The target is a protein from Candidatus Methanomassiliicoccus intestinalis, annotated as containing a glyoxalase/fosfomycin resistance/dioxygenase domain. Its site spans several strands and neighbouring loops, mixing hydrophobic side chains with polar and charged ones.

Target sequence, possibly one domain of the protein: MPLGNPMDNSPYYIEGGDIQNVEISINVTNVEESREFYRDSIKLEEESPGIFRIPNTNCKIRLVESSNQDVMITLITDSVFTLHRKLMDENVEILKKPVRNKEGDVEAVFTDPDNNKFRILEITQRPD

Starting binder, a nanobody (VHH): EVQLVESGGGLVQAGGSLRLSCVASGIDDGLLDMAWYRQPPGNERDWVATIDLFRTTYADSVKGRFTVSRDNAKNTLYLQMNSLEPEDTATYYCWDDYREIWGQGTLVTVSS

This is the structural model for those sequences.
């Protein structure tokens, strides 16, 4: 693996598979009621129905209807296939191998040593 | 080869309960993205419930009455059906969305 690329001012590898951003999805039983909570009680800015922007960050909170309560962390990367290879080289446990989903994005799931699940998602060519 | 086999269907009186099972064979990483569908007699196959690694979701017609769950130690997906109505009569299918495989189906008949 080559070290550094002079076209990129970063001191790290240029081959991609870098984590660039995070999205936090919160499972809620009623999206409309939860929108009122986060908008009015927590006072987050709602950029679209059920999606809140965290000021001065690239982080978003997305409300998702579900019967179970959970919080999902999605790590946004420029390449899921490259990040998956890096994770395999580090012997990270892969729970769901890279696949292209119905939206055309690539996703996978890994776990940390405590079995916390992380979704990784490639959005570098996401349509507007 | 991965195969899905549903069981637990049968005849039940309205207001009754059934528990459906879907056993997966030929997998080594457990169940991932799974769903239940049903096909009423003479009708199209309708979505019932979905379970993935993070969430469960239900069709409006079954919310509060049906519960999807799984036991990855047994590679088994479940559908607990309570307060059954005659309109719930259908062949119920297990769907593995990750592997894109259907089960063979199990018939549920709810009599009034």
């Amino acid at each position: 693996m080559p070290l550094g690329n002079p076209m990129d001012n970063s001191p790290y590898y240029i081959e991609g598979g870098d984590i660039q951003n995070v999205e936090i999805s919160i499972n809620v039983t009623n999206v409309e009621e939860s929108r009122e909570f986060y908008r009015d009680s927590i006072k987050l800015e709602e950029e679209s129905p059920g999606i809140f922007r965290i000021p001065n960050t690239n982080c978003k909170i997305r409300l998702v209807e579900s019967s179970n309560q959970d919080v999902m962390i999605t790590l946004i990367t420029d390449s899921v296939f490259t990040l998956h290879r890096k994770l395999m080289d580090e012997n990270v446990e892969i729970l769901k191998k890279p696949v292209r989903n119905k939206e055309g994005d690539v996703e996978a799931v890994f776990t940390d040593p405590d079995n916390n699940k992380f979704r990784i998602l490639e959005i570098t060519q996401r349509p507007d | 080869e991965v195969q899905l086999v549903e069981s637990g269907g049968g005849l039940v009186q309205a207001g009754g309960s059934l528990r459906l099972s879907c056993v997966a064979s030929g997998i080594d990483d457990g169940l991932l993205d799974m769903a239940w569908y049903r096909q009423p007699p003479g009708n199209e196959r309708d979505w019932v419930a979905t379970i993935d690694l993070f969430r469960t979701t239900y069709a409006d017609s079954v919310k509060g009455r049906f519960t999807v769950s799984r036991d990855n130690a047994k590679n088994t997906l479940y559908l607990q059906m309570n307060s059954l109505e005659p309109e719930d009569t259908a062949t119920y299918y297990c769907w593995d969305d990750y592997r894109e495989i259907w089960g063979q189906g199990t018939l549920v008949t709810v009599s009034s």

Numbering is sequential along each chain and follows no antibody scheme. All structures and binding effects here were computed, not measured.

At the start, the binder's CDR2 made most of the contacts, touching the target's Leu95, Val109, Met72 and Ser66 to Asn68 loop. CDR1 and CDR3 met at the target's Lys96. Each variant was made from the best design so far and compared with it.

## Variant 1: F54T and R55F

Predicted binding after F54T and R55F was sharply reduced. The binder's Phe54 had rested against the target's Met72, Val109, Lys117 and Arg119, while its Arg55 hydrogen-bonded to target Asn27. The variant could not be placed reliably, so its new contacts were unknown. Threonine probably covered too little of that surface, though either edit could have contributed.

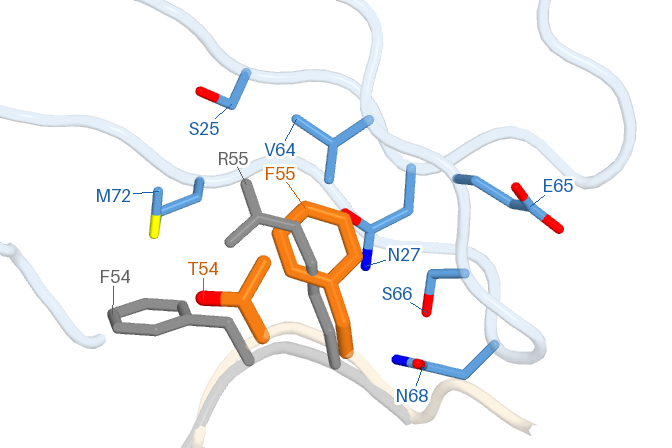
F54T and R55F laid onto the earlier pose near target Asn27, Val64 and Met72, with old side chains gray, new ones orange and target residues blue. Throughout, dashed lines are the polar contacts of just the one model drawn; the text counts only contacts that most of the models share.

## Variant 2: L53T and Y58F

L53T with Y58F was predicted to reduce affinity greatly. The binder's Leu53 had touched target Leu95 and Val109, and its Tyr58 lay against target Ser67. No dependable pose emerged. Threonine is shorter and more polar than leucine, a plausible mismatch for those greasy neighbours, but Tyr58 lost its hydroxyl at the same time.

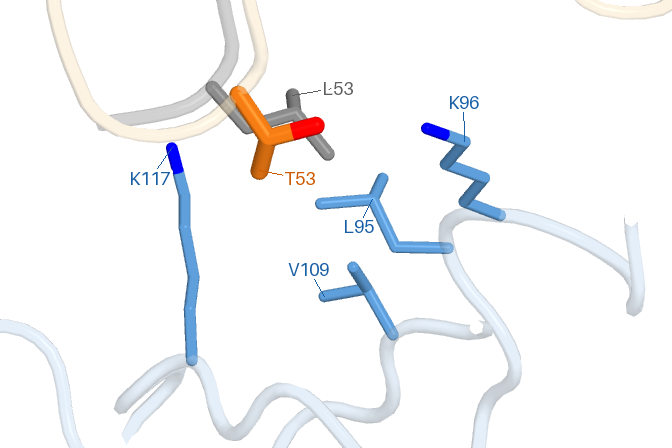
L53T beside target Leu95, Val109 and Lys117.

## Variant 3: F54L and Y98N

Put simply, F54L and Y98N made the modelled binder stick much less tightly, with no settled position on the target. Leucine kept position 54 hydrophobic but gave up the flat ring. Asparagine removed the CDR3 ring that had leaned on target Lys96 and Val99. Both changes may have cost buried surface.

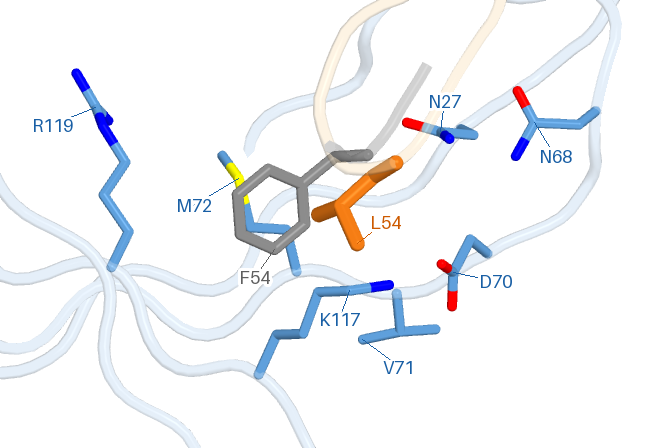
F54L laid onto the earlier pose near target Met72, Lys117 and Arg119.

## Variant 4: F54G and Y98M

The F54G, Y98M form was predicted to grip far less tightly, and its placement was uncertain. Glycine left no side chain to cover target Met72 and Val109, and probably loosened CDR2. Methionine offered a flexible chain where the binder's Tyr98 had presented a rigid face to target Lys96.

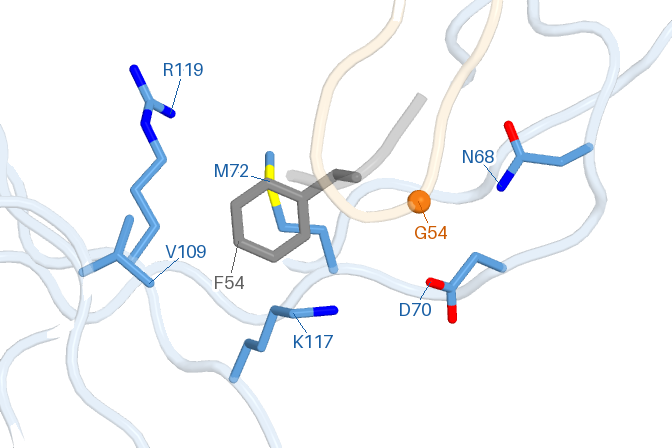
F54G laid onto the earlier pose near target Met72, Val109 and Arg119.

## Variant 5: L32T, L53Y and Y98L

Computed binding after L32T, L53Y and Y98L was reduced. The binder's Leu32 and Tyr98 had both touched target Lys96, whose long hydrocarbon stem can pair with nonpolar groups. Both were changed, while tyrosine brought a hydroxyl to the position facing target Leu95 and Val109. Without a trustworthy pose, these effects could not be separated.

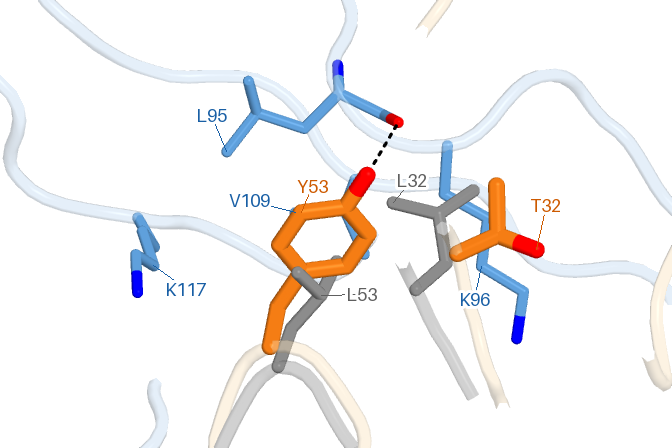
L53Y and L32T near target Leu95, Lys96 and Val109.

## Variant 6: L53I and T56N

L53I with T56N was predicted to lower affinity, and gave no convincing complex. Isoleucine branches closer to the backbone than leucine, so it may have fitted target Leu95 and Val109 differently. The binder's Thr56 had hydrogen-bonded to target Ser66, Ser67 and Asn68, but those bonds involved backbone atoms and did not explain why asparagine might hurt.

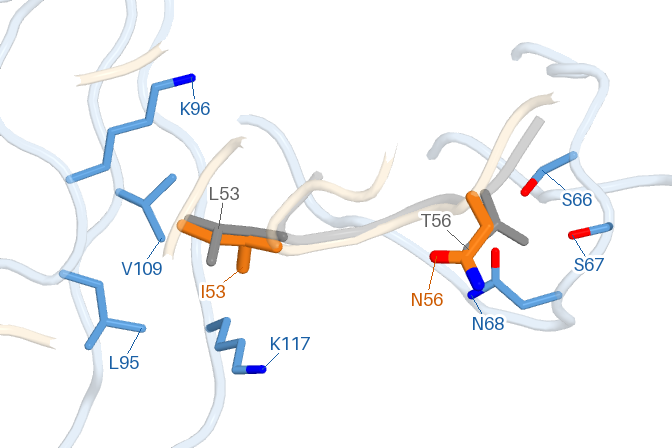
L53I and T56N near target Ser66, Ser67, Asn68 and Leu95.

## Variant 7: D33N and F54I

D33N and F54I made the binder stick much less tightly in the prediction, leaving its orientation unresolved. The binder's Asp33 had formed a salt bridge with target Lys96 while sitting near the like-charged target Glu107. Neutral asparagine gave up both attraction and repulsion. Isoleucine again took the ring from position 54, which may have been enough by itself.

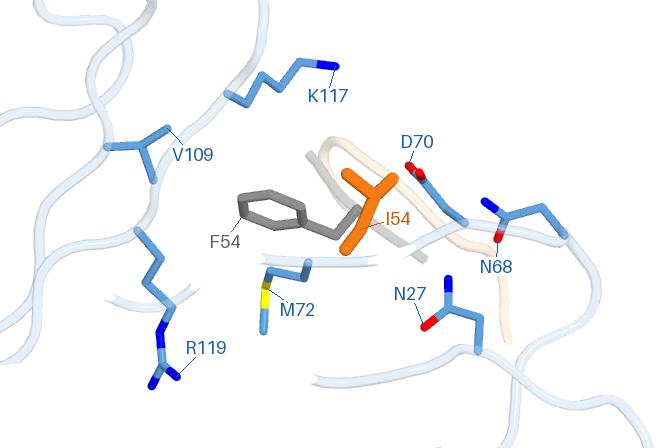
F54I laid onto the earlier pose near target Met72, Val109 and Lys117.

## Variant 8: R55N and T56N

The R55N, T56N form was expected to grip less tightly. The binder's Arg55 had reached across target Asn27, Val64 and Ser66, a span that short, polar asparagine probably could not cover. No reliable pose was available to check this, and T56N had now appeared in two weaker variants.

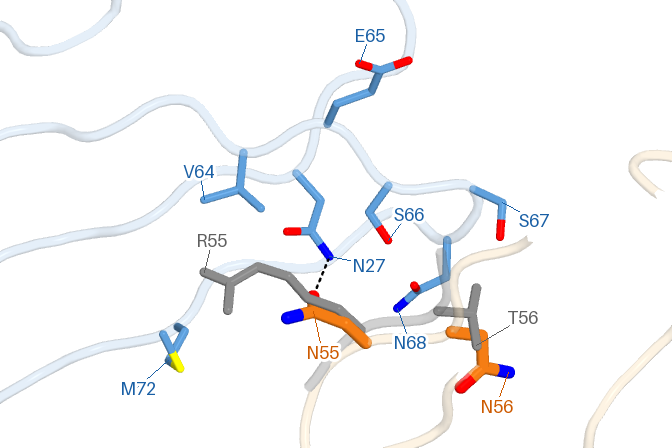
R55N and T56N near target Asn27, Val64 and Ser66.

## Variant 9: D33E, T56P and Y98R

Modelled binding after D33E, T56P and Y98R fell steeply, and the docking was uncertain. Proline lacks a backbone NH and restricts the chain, which could have disturbed the hydrogen bonds to the target's Ser66 to Asn68 loop. Arginine put a positive charge at the position beside target Lys96, and glutamate lengthened that lysine's salt-bridge partner.

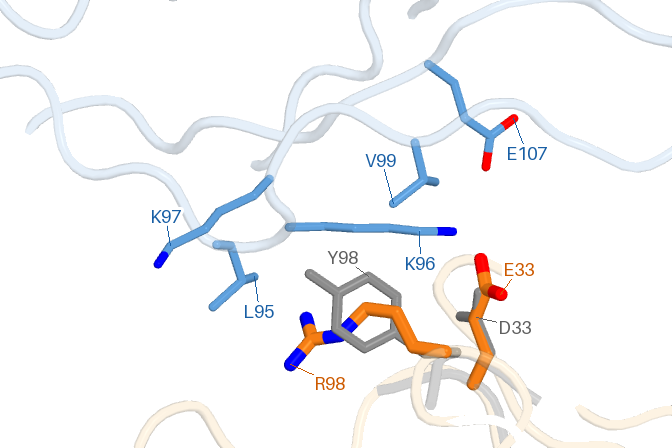
Y98R and D33E laid onto the earlier pose near target Lys96, Val99 and Glu107.

## Variant 10: L32S, L53V and Y98G

L32S, L53V and Y98G together were predicted to weaken affinity. All three shrank side chains that had touched the target around Leu95, Lys96, Val99 and Val109. Lost nonpolar contact was a reasonable explanation, although the new interface could not be modelled with confidence.

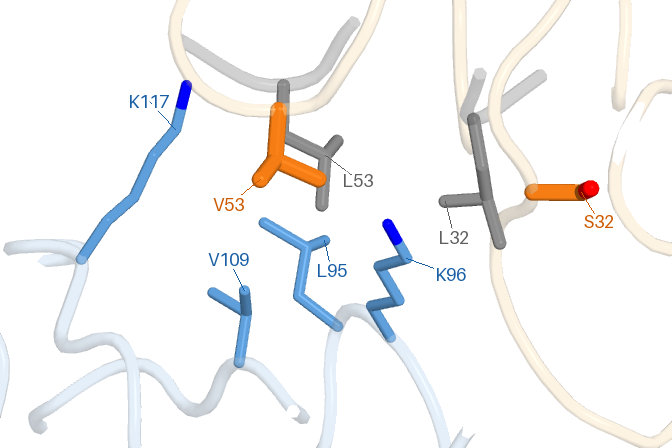
L53V and L32S near target Leu95, Lys96 and Val109.

## Variant 11: L53Q and R55Q

In short, L53Q and R55Q made the modelled binder stick far less tightly, with no credible pose. Glutamine brought a polar amide to the position facing target Leu95 and Val109, where shedding water would probably go unrewarded. At binder position 55 it had less reach than arginine across target Asn27 and Val64.

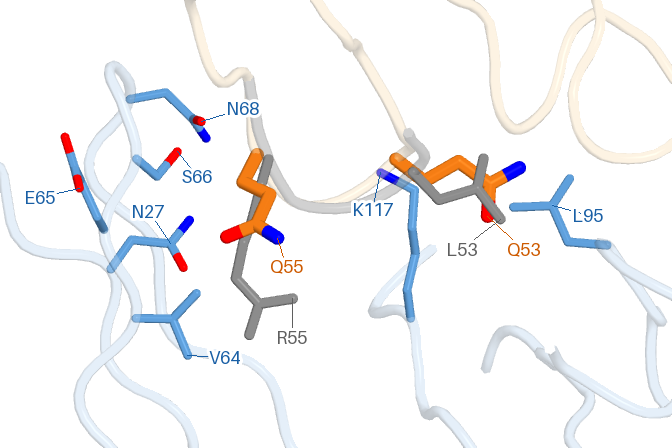
R55Q and L53Q laid onto the earlier pose near target Asn27, Val64 and Leu95.

## Variant 12: F54W and T56H

The F54W, T56H form was predicted to grip more tightly, and became the best design so far. The binder's Trp54 kept phenylalanine's contacts, extended to target Asp70 and added a backbone-mediated hydrogen bond with target Asn27. Its His56 preserved the hydrogen bonding to the target loop and also lay against Asn68 there, while its Arg55 lost contact with target Asn27.

Larger rings covering more surface probably explained the gain, which fitted the poor showing of smaller residues at position 54. Neither edit was tested alone.

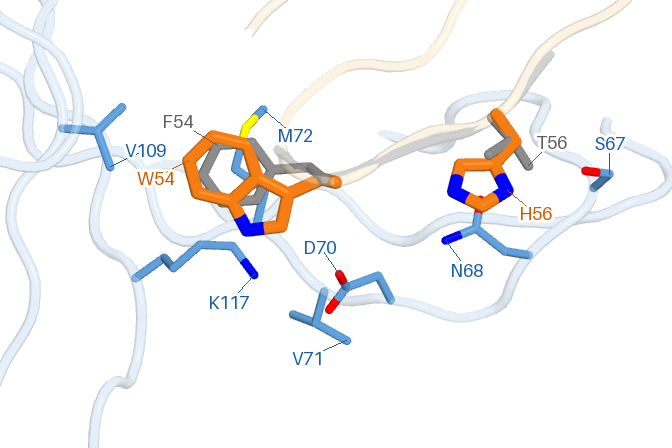
F54W and T56H near target Asn68, Asp70, Met72 and Val109.

## Variant 13: L32V and R55F

Predicted binding after L32V and R55F was about unchanged, so the pair was not adopted. The binder's Val32 still touched target Lys96. Its Phe55 kept arginine's contacts with target Val64 and Ser66 and added Ser25, Asn27, Asp70 and Met72. However, binder Leu53 slipped off target Leu95, and Trp54 lost its bond to target Asn27. Gains and losses may have cancelled.

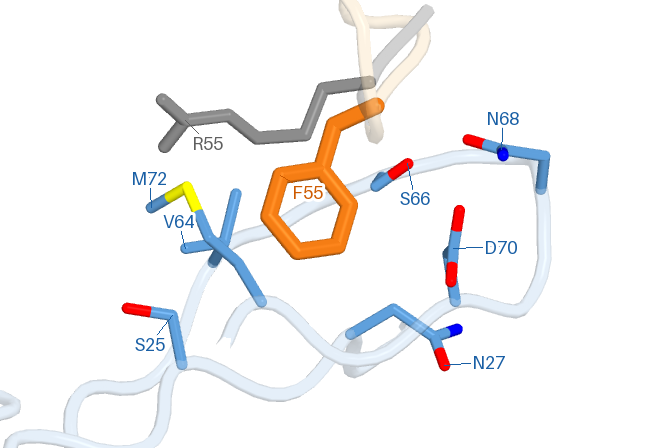
R55F among target Ser25, Asn27, Val64 and Met72.

## Variant 14: L32V, L53F and R55F

L32V, L53F and R55F together were predicted to enhance affinity, and all three were carried forward. Binder Val32 and Phe55 made the same contacts as in the previous variant, so L53F was the deciding difference in this background.

The binder's Phe53 touched target Leu95, Val109 and Lys117, though leucine's backbone hydrogen bond to Lys117 was gone. The larger nonpolar side chain plausibly kept hold of Leu95 where leucine had slipped. Tyrosine had fared poorly here, perhaps because of its hydroxyl or its accompanying edits.

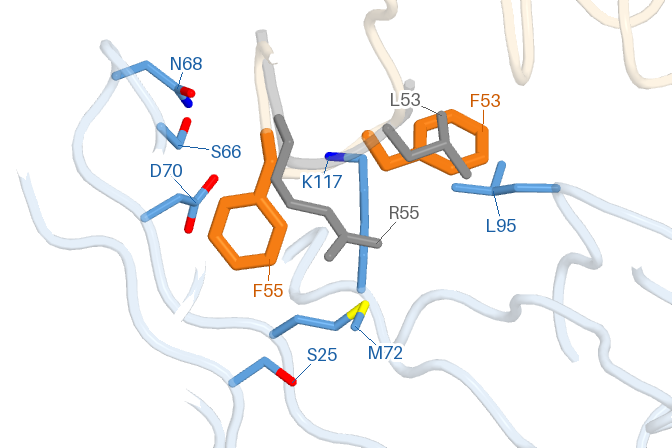
R55F and L53F near target Ser25, Met72, Leu95 and Lys117.

## Variant 15: V32P and D97N

V32P and D97N made the binder stick much less tightly in the model, and no firm pose remained. Binder Val32 had touched target Lys96, and proline may have distorted CDR1. Binder Asp97, originally salt-bridged to target Lys102, only grazed it by this stage, so that contact hardly explained so large a drop.

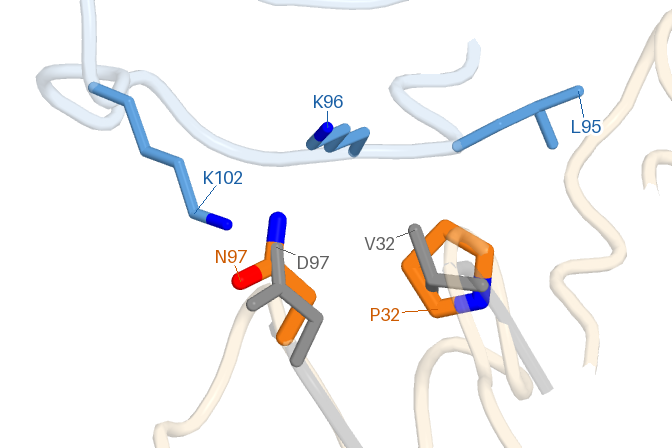
V32P and D97N near target Leu95, Lys96 and Lys102.

## Variant 16: T57Y and Y58L

The T57Y, Y58L form was computed to grip more tightly, and became the best design so far. Binder Thr57 had only brushed target Glu65, whereas Tyr57 settled against target Val64. Binder Leu58 gave up most of tyrosine's contact with target Ser67, and Phe55 gained target Val71. The new hydrophobic contacts probably outweighed the loss, though the credit could not be divided between the edits.

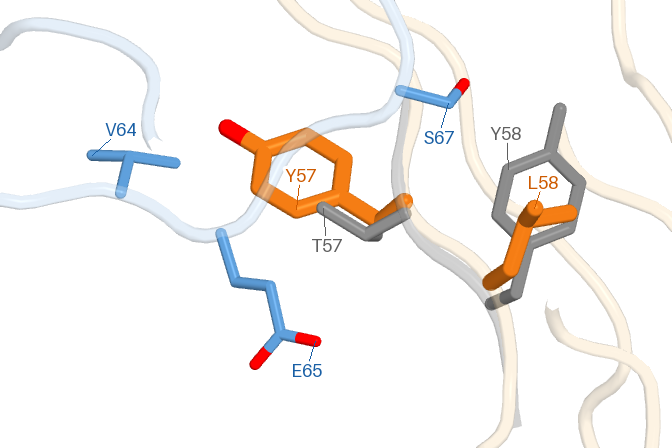
T57Y and Y58L near target Val64, Glu65 and Ser67.

## Variant 17: W54R and Y98V

Expected binding after W54R and Y98V was greatly reduced, with no reliable placement. Binder Trp54 had covered target Asp70, Met72, Val109 and Lys117 through Arg119. Arginine there risked repulsion from the target's Lys117 and Arg119, despite the nearby aspartate. Valine could hardly match binder Tyr98, which had touched target Lys96 and Val99 and hydrogen-bonded to the target's Lys97 backbone.

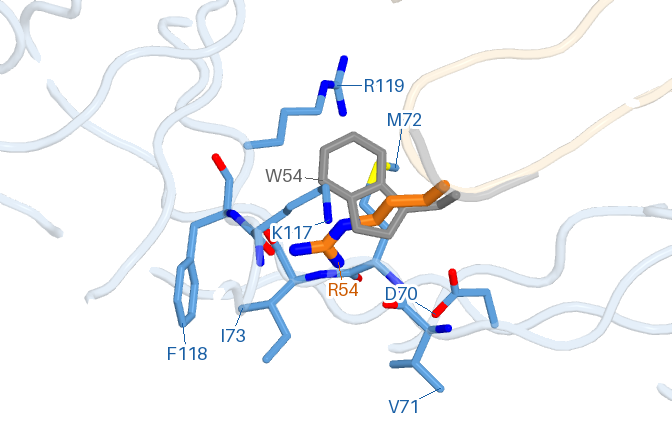
W54R laid onto the earlier pose near target Asp70, Met72, Lys117 and Arg119.

## Variant 18: W54K and Y57I

W54K with Y57I was predicted to cut affinity severely, and the pose was again doubtful. Lysine replaced a broad ring with a narrow, positive chain at a position flanked by positive target residues, probably a poor fit in both shape and charge. Isoleucine also removed the ring that had met target Val64.

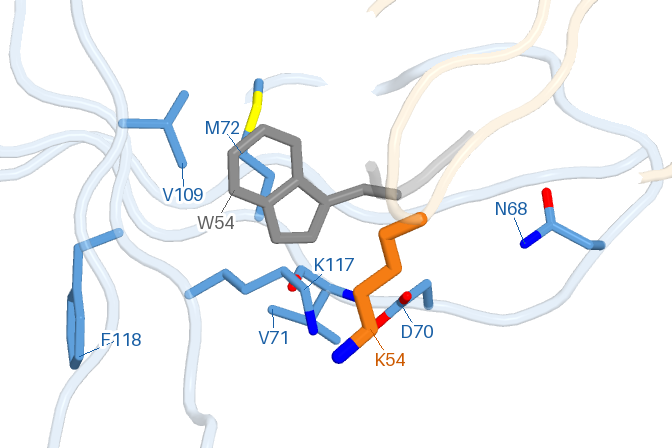
W54K laid onto the earlier pose near target Met72, Val109 and Lys117.

## Variant 19: D33H, F53L and Y57F

Put simply, D33H, F53L and Y57F made the modelled binder stick far less tightly. Histidine removed the negative charge paired with target Lys96, leucine undid the helpful enlargement facing target Leu95, and binder position 57 lost its hydroxyl. The first two seemed the likelier causes, but no dependable structure was obtained to tell.

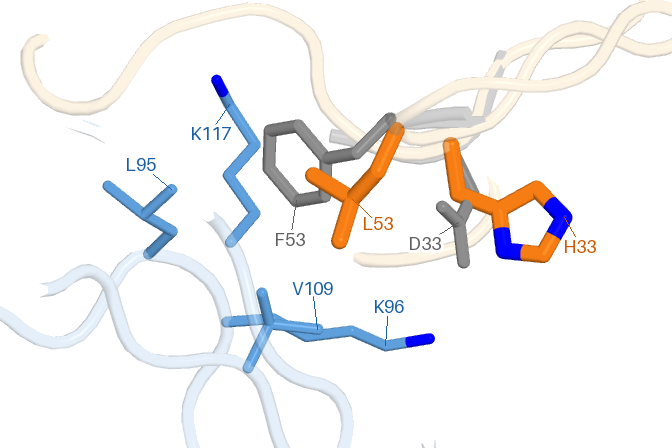
F53L and D33H laid onto the earlier pose near target Leu95, Lys96 and Val109.

## The best design and what the target wants

Variant 16 was the best overall, carrying L32V, L53F, F54W, R55F, T56H, T57Y and Y58L. It was predicted to bind far better than the start, with a confidently modelled interface.

Final sequence: EVQLVESGGGLVQAGGSLRLSCVASGIDDGLVDMAWYRQPPGNERDWVATIDFWFHYLADSVKGRFTVSRDNAKNTLYLQMNSLEPEDTATYYCWDDYREIWGQGTLVTVSS

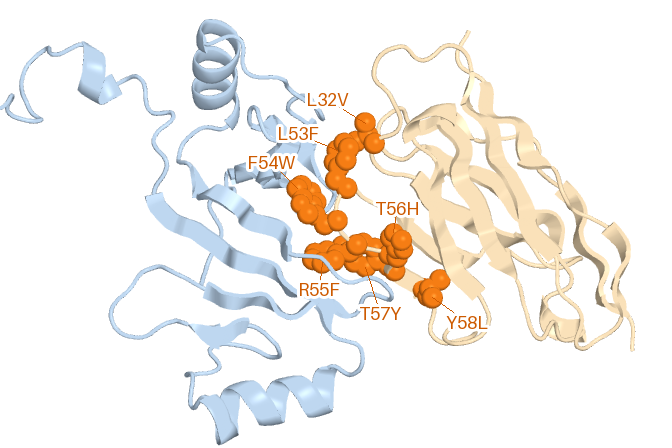
The whole final complex, with the target pale blue, the binder pale orange and side chains that differ from the start as orange spheres.

The predictions favored a run of rings in the binder's CDR2. Phe53 suited target Leu95 and Val109, and Trp54 covered target Met72, Val109 and the Lys117 to Arg119 stretch. Phe55 spread over target Ser25 to Asn27, Val64 and Asp70 to Met72, although it came with a gain only alongside Phe53. His56 maintained hydrogen bonds to the target's Ser66 to Asn68 loop, and Tyr57 reached target Val64.

Around target Lys96, they favored keeping a nonpolar residue such as valine or leucine at binder position 32, aspartate at 33 and tyrosine at 98. The binder's framework Lys63 retained its salt bridge to target Glu65 but was never varied.

The predictions disfavored small, aliphatic or positive residues at binder position 54, polar or beta-branched ones at 53, amides at 55 and 56, proline at 32 or 56, and replacing Asp33 or Tyr98. These changes always came with other edits, so the warnings rest on patterns across variants, the strongest being the preference for a large aromatic side chain at 54.